The target is a DUF4240 domain-containing protein from Pseudomonadota, possibly just one domain of it: MNEIEFWKLISKLNWDETGDDEAVIEPVVNALAKMDNEDIFHFEEILAQKLFALDTMAHAKEIGDDAYVSDEKYFSPDSFLYSRCVVVANGKAFFEEILANPSEFPKDMEFEAILEISSSAYEEKNDDEWDYVSPTDYESFKNVAGWK

The starting design is a 94-residue minibinder: RRFADLSAAELAAEFGLSAEEIRRGRRRVRKALAHGDPPPVSPEDEEALRLLRELVRLYDREAAGEGDPAAVRDLREFIVARYPDAIPRVLARL

The site is acidic. Target helices present Glu22, Asp78, Glu112, Glu116 and Glu123, along with Pro77, Tyr82 and Ser119, while loops supply Tyr74 and Glu139. The binder meets them with its opening loop and first two helices. Every structure and outcome here is computed, and none is measured.

## Design 1: E20Q

Is E20Q neutral for binding? Prediction: no, it is detrimental.

In the binder's second helix, Glu20 hydrogen-bonds to target Ser119 but lies near the like-charged Glu116. Gln20 only grazes a different patch, including target Tyr138 and Glu139. The binder shifts, and its Asp5 loses target Tyr74. Removing the negative charge is apparently not enough, and the starting design remains the current lead.

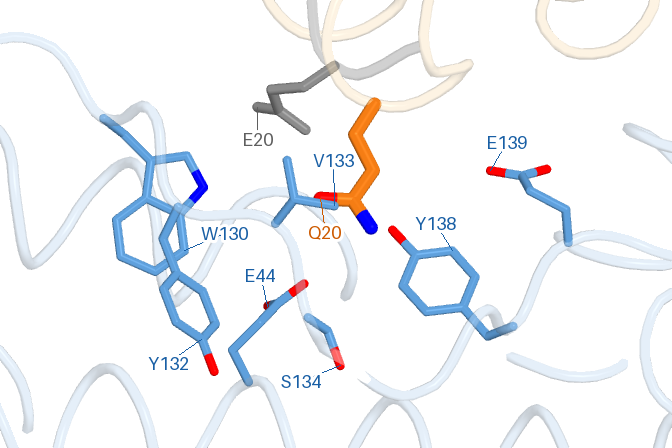
E20Q near target Tyr132, Tyr138 and Glu139, with the old side chain gray, the new one orange and target residues blue. These views use one predicted model apiece and draw its polar contacts as dashes; some don't hold up in repeat predictions, and the text doesn't count them.

## Design 2: A4R

Does A4R outperform the current lead? Prediction: no, it falls far behind.

Ala4, in the binder's opening loop, has no stable target contact. With arginine there, the binder finds no reliable placement. The contacts offer no explanation, but extra positive charge evidently does not help everywhere.

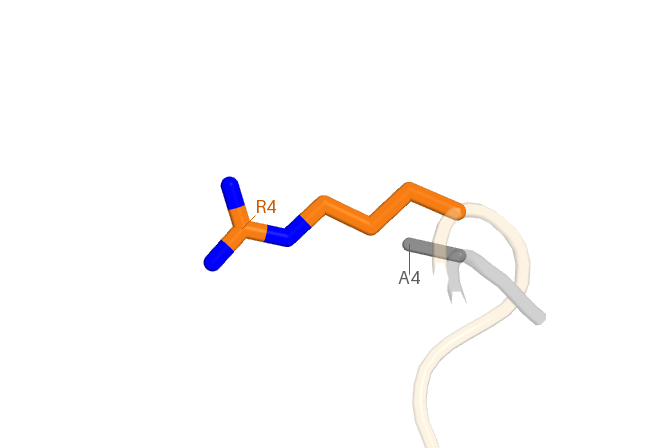
A4R, with no target residue close enough to draw.

## Design 3: R23I

Would you call R23I a gain or a loss? Prediction: seemingly a large loss.

Arg23, in the binder's second helix, forms salt bridges with target Asp78 and Glu139 and a hydrogen bond with Tyr82. Isoleucine's side chain can make none of these, which probably explains why no dependable complex emerges.

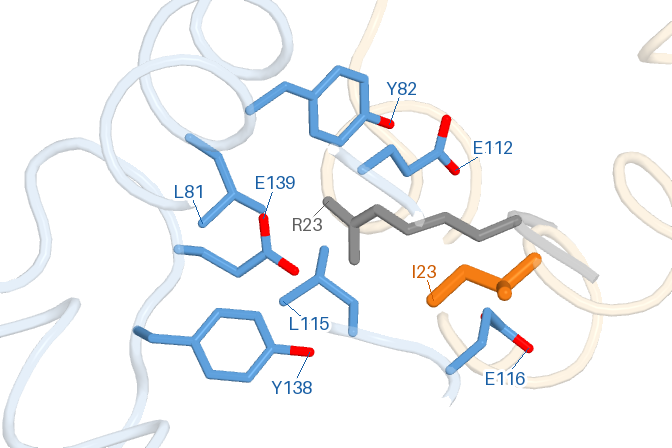
R23I laid onto the lead's pose, near target Tyr82, Glu116 and Glu139.

## Design 4: R26F

What is the effect of R26F on binding, in brief? Prediction: strongly negative.

One helical turn along, binder Arg26 also pairs with target Asp78. Phenylalanine offers that carboxylate no countercharge, a likely reason why the binding mode becomes uncertain.

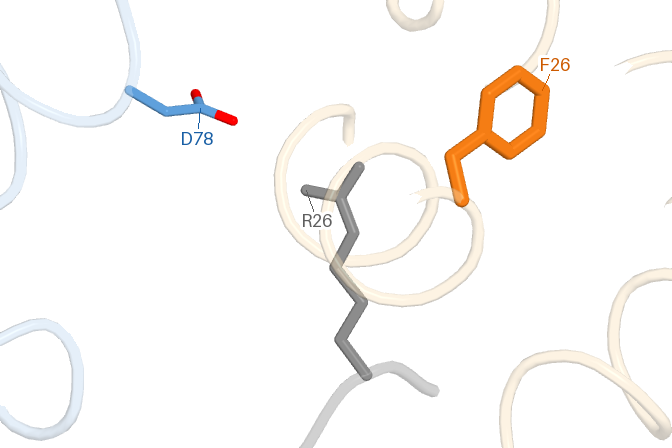
R26F laid onto the lead's pose, beside target Asp78.

## Design 5: I22A

Does I22A leave binding unchanged? Prediction: no, it does considerable harm.

Ile22 belongs to the binder's second helix but makes no lasting target contact. The alanine variant has no convincing pose. Perhaps so small a side chain weakens the internal packing that supports this helix.

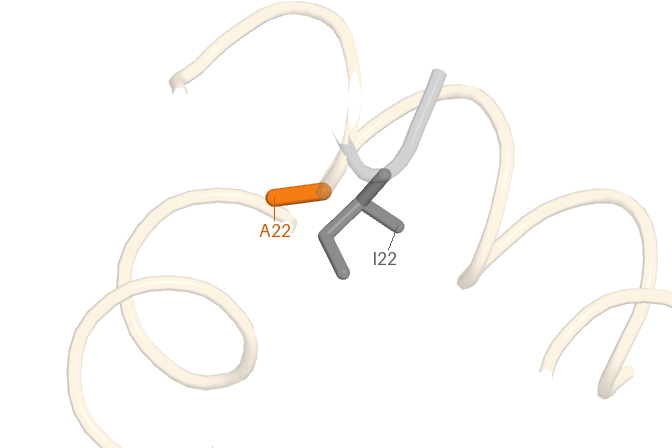
I22A laid onto the lead's pose, with no target residue close enough to draw.

## Design 6: R23F

Is it fair to say that R23F beats the current lead? Prediction: no, it does far worse.

Phenylalanine might in principle stack against target Tyr82, but it gives up binder Arg23's bonds to that residue, Asp78 and Glu139. No reliable pose results, suggesting that bulk cannot replace those polar interactions.

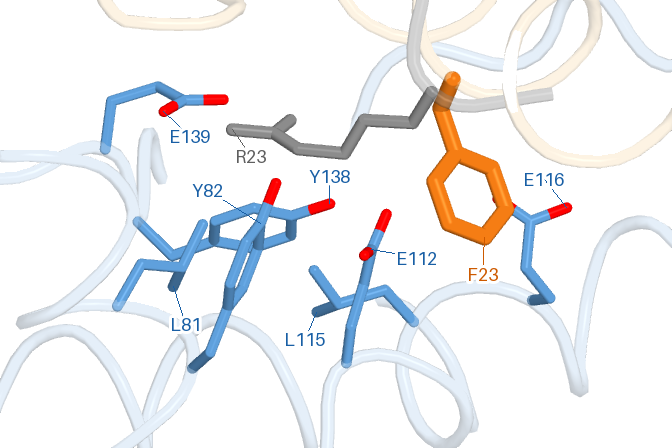
R23F laid onto the lead's pose, near target Leu81, Tyr82 and Glu139.

## Design 7: R1H

Is R1H a gain or a loss, in your view? Prediction: apparently a heavy loss.

The binder's first residue only brushes target Tyr74, yet histidine there leaves the complex poorly defined. So faint a contact hardly explains this. Histidine is mostly uncharged at neutral pH, so lost attraction to the acidic target may contribute.

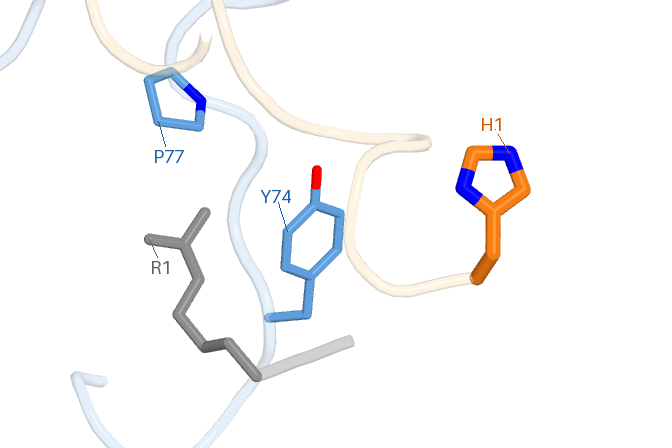
R1H laid onto the lead's pose, near target Tyr74 and Pro77.

## Design 8: E20R

How does E20R affect binding? Prediction: positively.

Binder Glu20 hydrogen-bonds to target Ser119 while sitting close to Glu116. Arg20 instead forms a salt bridge with target Glu123 and packs against Trp130. It plausibly turns repulsion into attraction, with a charge and reach that glutamine lacks. This design becomes the current lead, and E20R is carried forward.

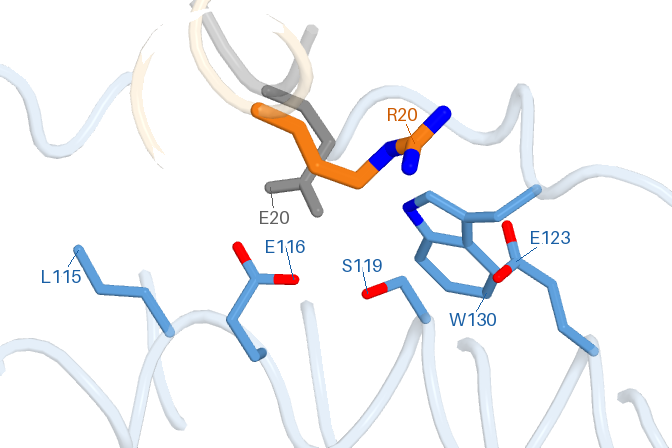
E20R among target Glu116, Ser119, Glu123 and Trp130.

## Design 9: D5H

Is D5H a neutral change for binding? Prediction: no, it is very detrimental.

Asp5, in the binder's opening loop, rests against target Tyr74, and His5 does the same. The contacts therefore leave the drop unexplained. Aspartate may help shape the loop.

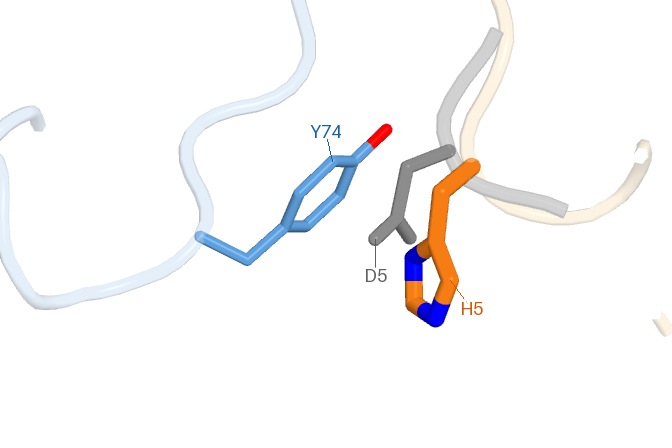
D5H beside target Tyr74.

## Design 10: R1F

Does R1F bind better than the current lead? Prediction: no, much worse.

Binder Arg1 now grazes target Pro77, whereas Phe1 finds no consistent partner. The binder moves, gaining a salt bridge from its Arg28 to target Glu123 but losing the packing of its Asp5, Ser7 and Ala9 on target Tyr74, Pro77 and Glu139. As with histidine, the missing charge may matter.

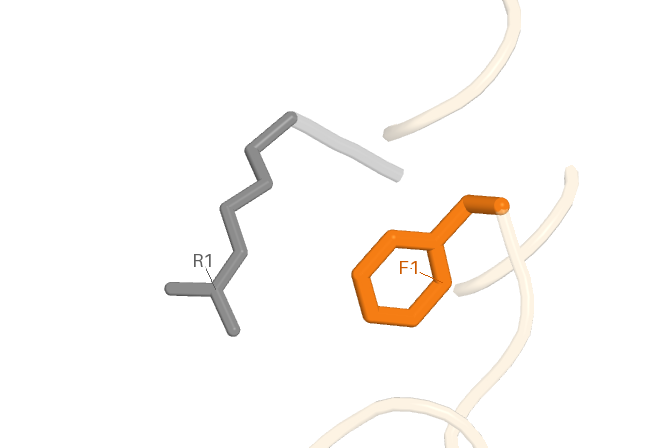
R1F with the old binder laid onto the new pose and no target residue close enough to draw.

## Design 11: S7R

Would you judge S7R a gain or a loss? Prediction: seemingly a substantial loss.

Ser7, just before the binder's first helix, sits against target Pro77. Arg7 packs on target Asp78 and Tyr82, hydrogen-bonds to Ser79 and pairs with Glu110. But the pose changes, and binder Asp5, Ala9 and Arg23 lose their packing on target Tyr74, Glu139 and Tyr82, respectively. The new contacts seem to cost more than they bring.

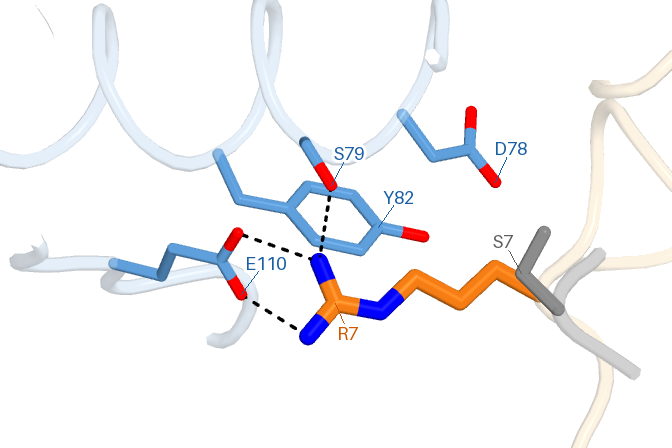
S7R with the old binder laid onto the new pose, near target Asp78, Ser79, Tyr82 and Glu110.

## Design 12: R27N

What does R27N do to binding, in short? Prediction: the effect is sharply negative.

In the binder's second helix, Arg27 lies against target Glu116. Asn27 keeps that contact and adds a hydrogen bond, but the binder shifts, and its Asp5, Ser7 and Ala9 lose their former partners. A short, neutral amide appears to be a poor replacement for a long, positive side chain here.

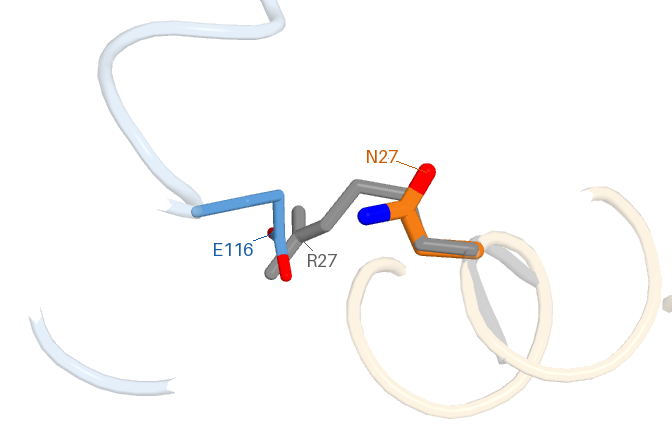
R27N with the old binder laid onto the new pose, beside target Glu116.

## Design 13: R26N

Is binding indifferent to R26N? Prediction: no, it suffers badly.

Asparagine is polar, but it cannot reproduce the salt bridge from binder Arg26 to target Asp78, and no trustworthy pose appears. Together with R26F, this suggests a need for arginine's charge, probably with its reach.

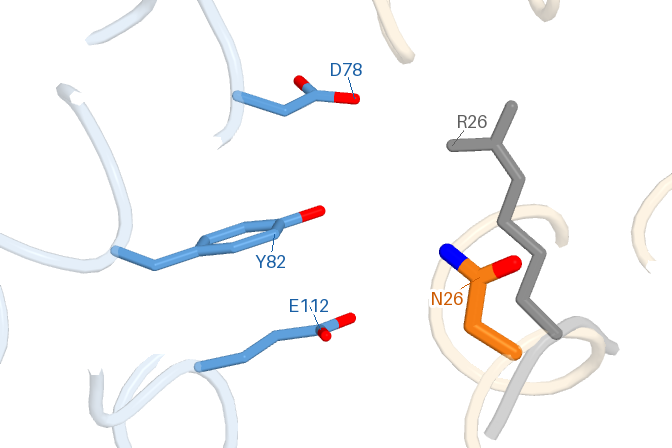
R26N laid onto the lead's pose, near target Asp78, Tyr82 and Glu112.

## Design 14: R23V

Can we say that R23V outperforms the current lead? Prediction: no, it underperforms by a wide margin.

In this lead, binder Arg23 packs against target Tyr82 as well as bonding to it, Asp78 and Glu139. Short, nonpolar valine presumably cannot serve these partners, and the binder has no clear placement.

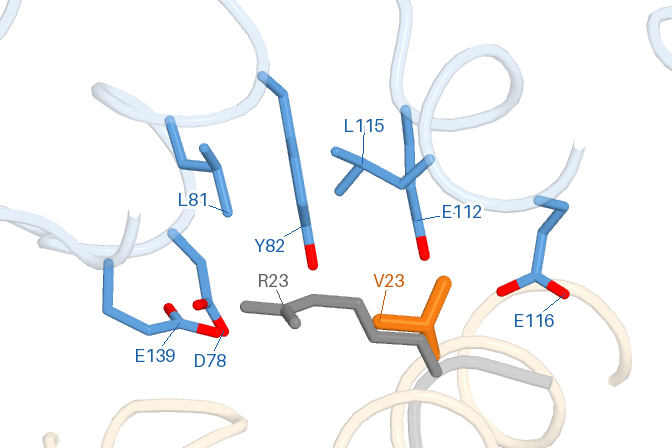
R23V laid onto the lead's pose, near target Asp78, Tyr82 and Glu139.

## Design 15: I22V

Do you expect a gain or a loss from I22V? Prediction: seemingly a gain.

Neither isoleucine nor valine at binder position 22 holds a target contact, so the benefit is probably indirect. Unlike alanine, valine keeps a branched hydrophobic side chain, and it may seat the second helix better. This design becomes the current lead, carrying E20R and I22V.

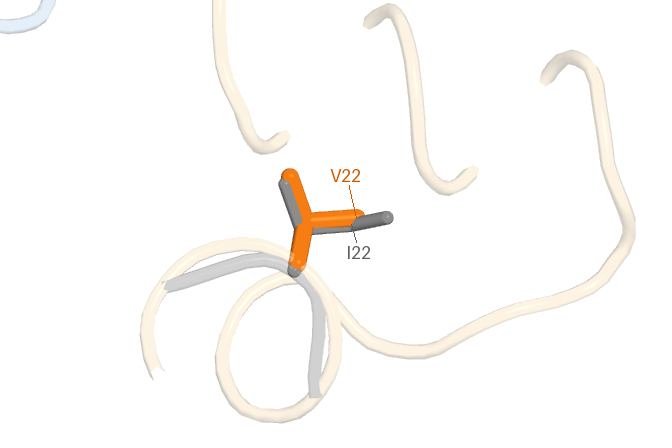
I22V, with no target residue close enough to draw.

## Design 16: R89E

Briefly, what is the effect of R89E on binding? Prediction: strongly negative.

Arg89, in the binder's fifth helix, has no regular target partner, yet glutamate there leaves the pose unresolved. No lost contact accounts for this. The charge reversal might weaken overall attraction to the target or disturb the binder's fold.

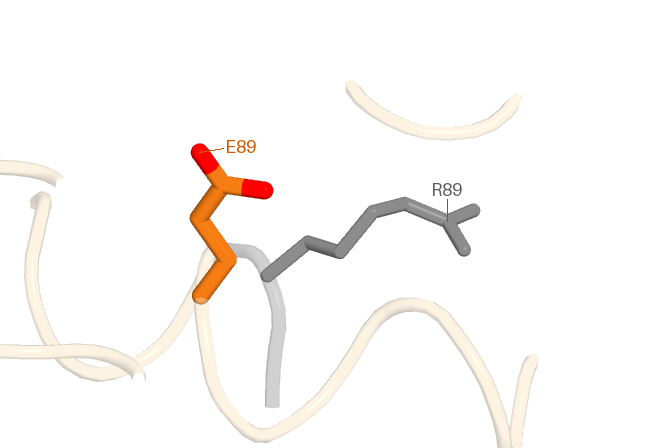
R89E laid onto the lead's pose, with no target residue close enough to draw.

## Design 17: V41L

Is V41L neutral as far as binding goes? Prediction: yes, about neutral.

Position 41 lies in a binder loop, where neither valine nor leucine steadily touches the target. This mild hydrophobic substitution seems tolerated, but the current lead keeps Val41.

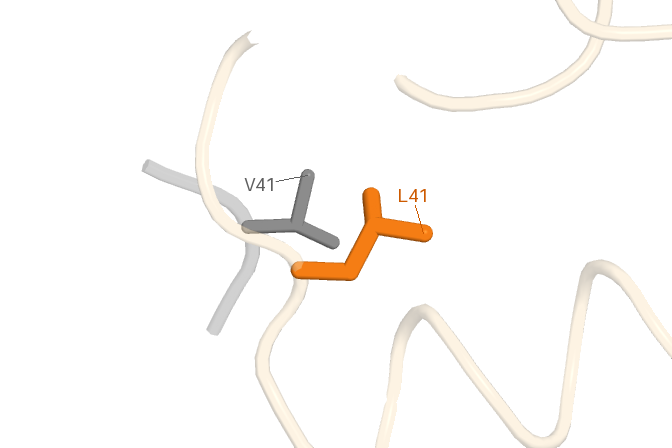
V41L, with no target residue close enough to draw.

## Design 18: R23Y

Does R23Y improve on the current lead? Prediction: no, it is far poorer.

Tyrosine can hydrogen-bond and pack, as binder Arg23 does with target Tyr82, but it cannot form the salt bridges to Asp78 and Glu139. No credible pose emerges. Every replacement tried here lacks positive charge, the likeliest common cause.

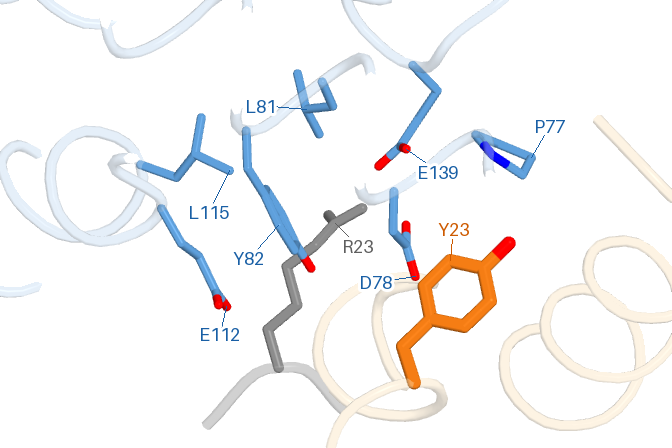
R23Y laid onto the lead's pose, near target Asp78, Tyr82 and Glu139.

## What this target wants

The best design overall carries E20R and I22V, and is predicted to bind far better than the start, with a confidently modelled interface: RRFADLSAAELAAEFGLSAREVRRGRRRVRKALAHGDPPPVSPEDEEALRLLRELVRLYDREAAGEGDPAAVRDLREFIVARYPDAIPRVLARL

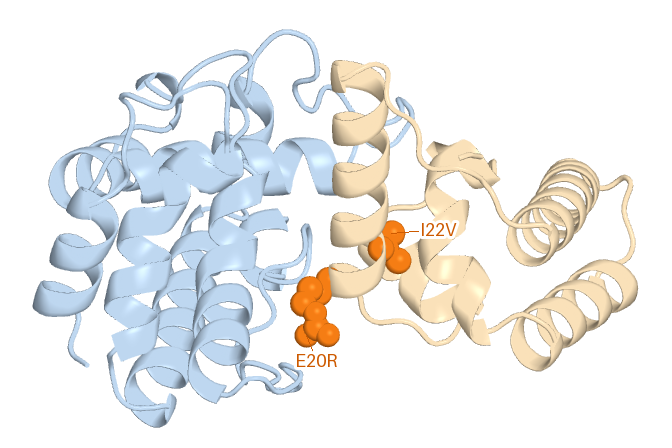
The whole final complex, with the target pale blue, the binder pale orange and the side chains that differ from the start as orange spheres.

The predictions favor long, positive side chains along the binder's second helix. Arg23 bridges target Asp78 and Glu139 and engages Tyr82, Arg26 also pairs with Asp78, and Arg27 pairs with Glu116. Binder Arg24, Arg30 and Lys31, never varied, add salt bridges to target Glu116 and Glu123, to Glu112, and to Glu22, respectively. Position 20 does best with arginine, which in the final model packs on target Ser119 and Trp130 and no longer pairs with Glu123.

Nearer the binder's N-terminus, they favor keeping small residues: Asp5 on target Tyr74, Ser7 on Pro77, Ala8 with its backbone bonded to Asp78, and Ala9 on Glu139. Binder position 22 prefers valine to isoleucine, and either to alanine.

The predictions argue against neutral side chains at binder positions 23, 26 and 27, and against adding arginine at 4 or 7. They also favor retaining Arg1 and Arg89, a reminder that residues with little or no target contact can still matter.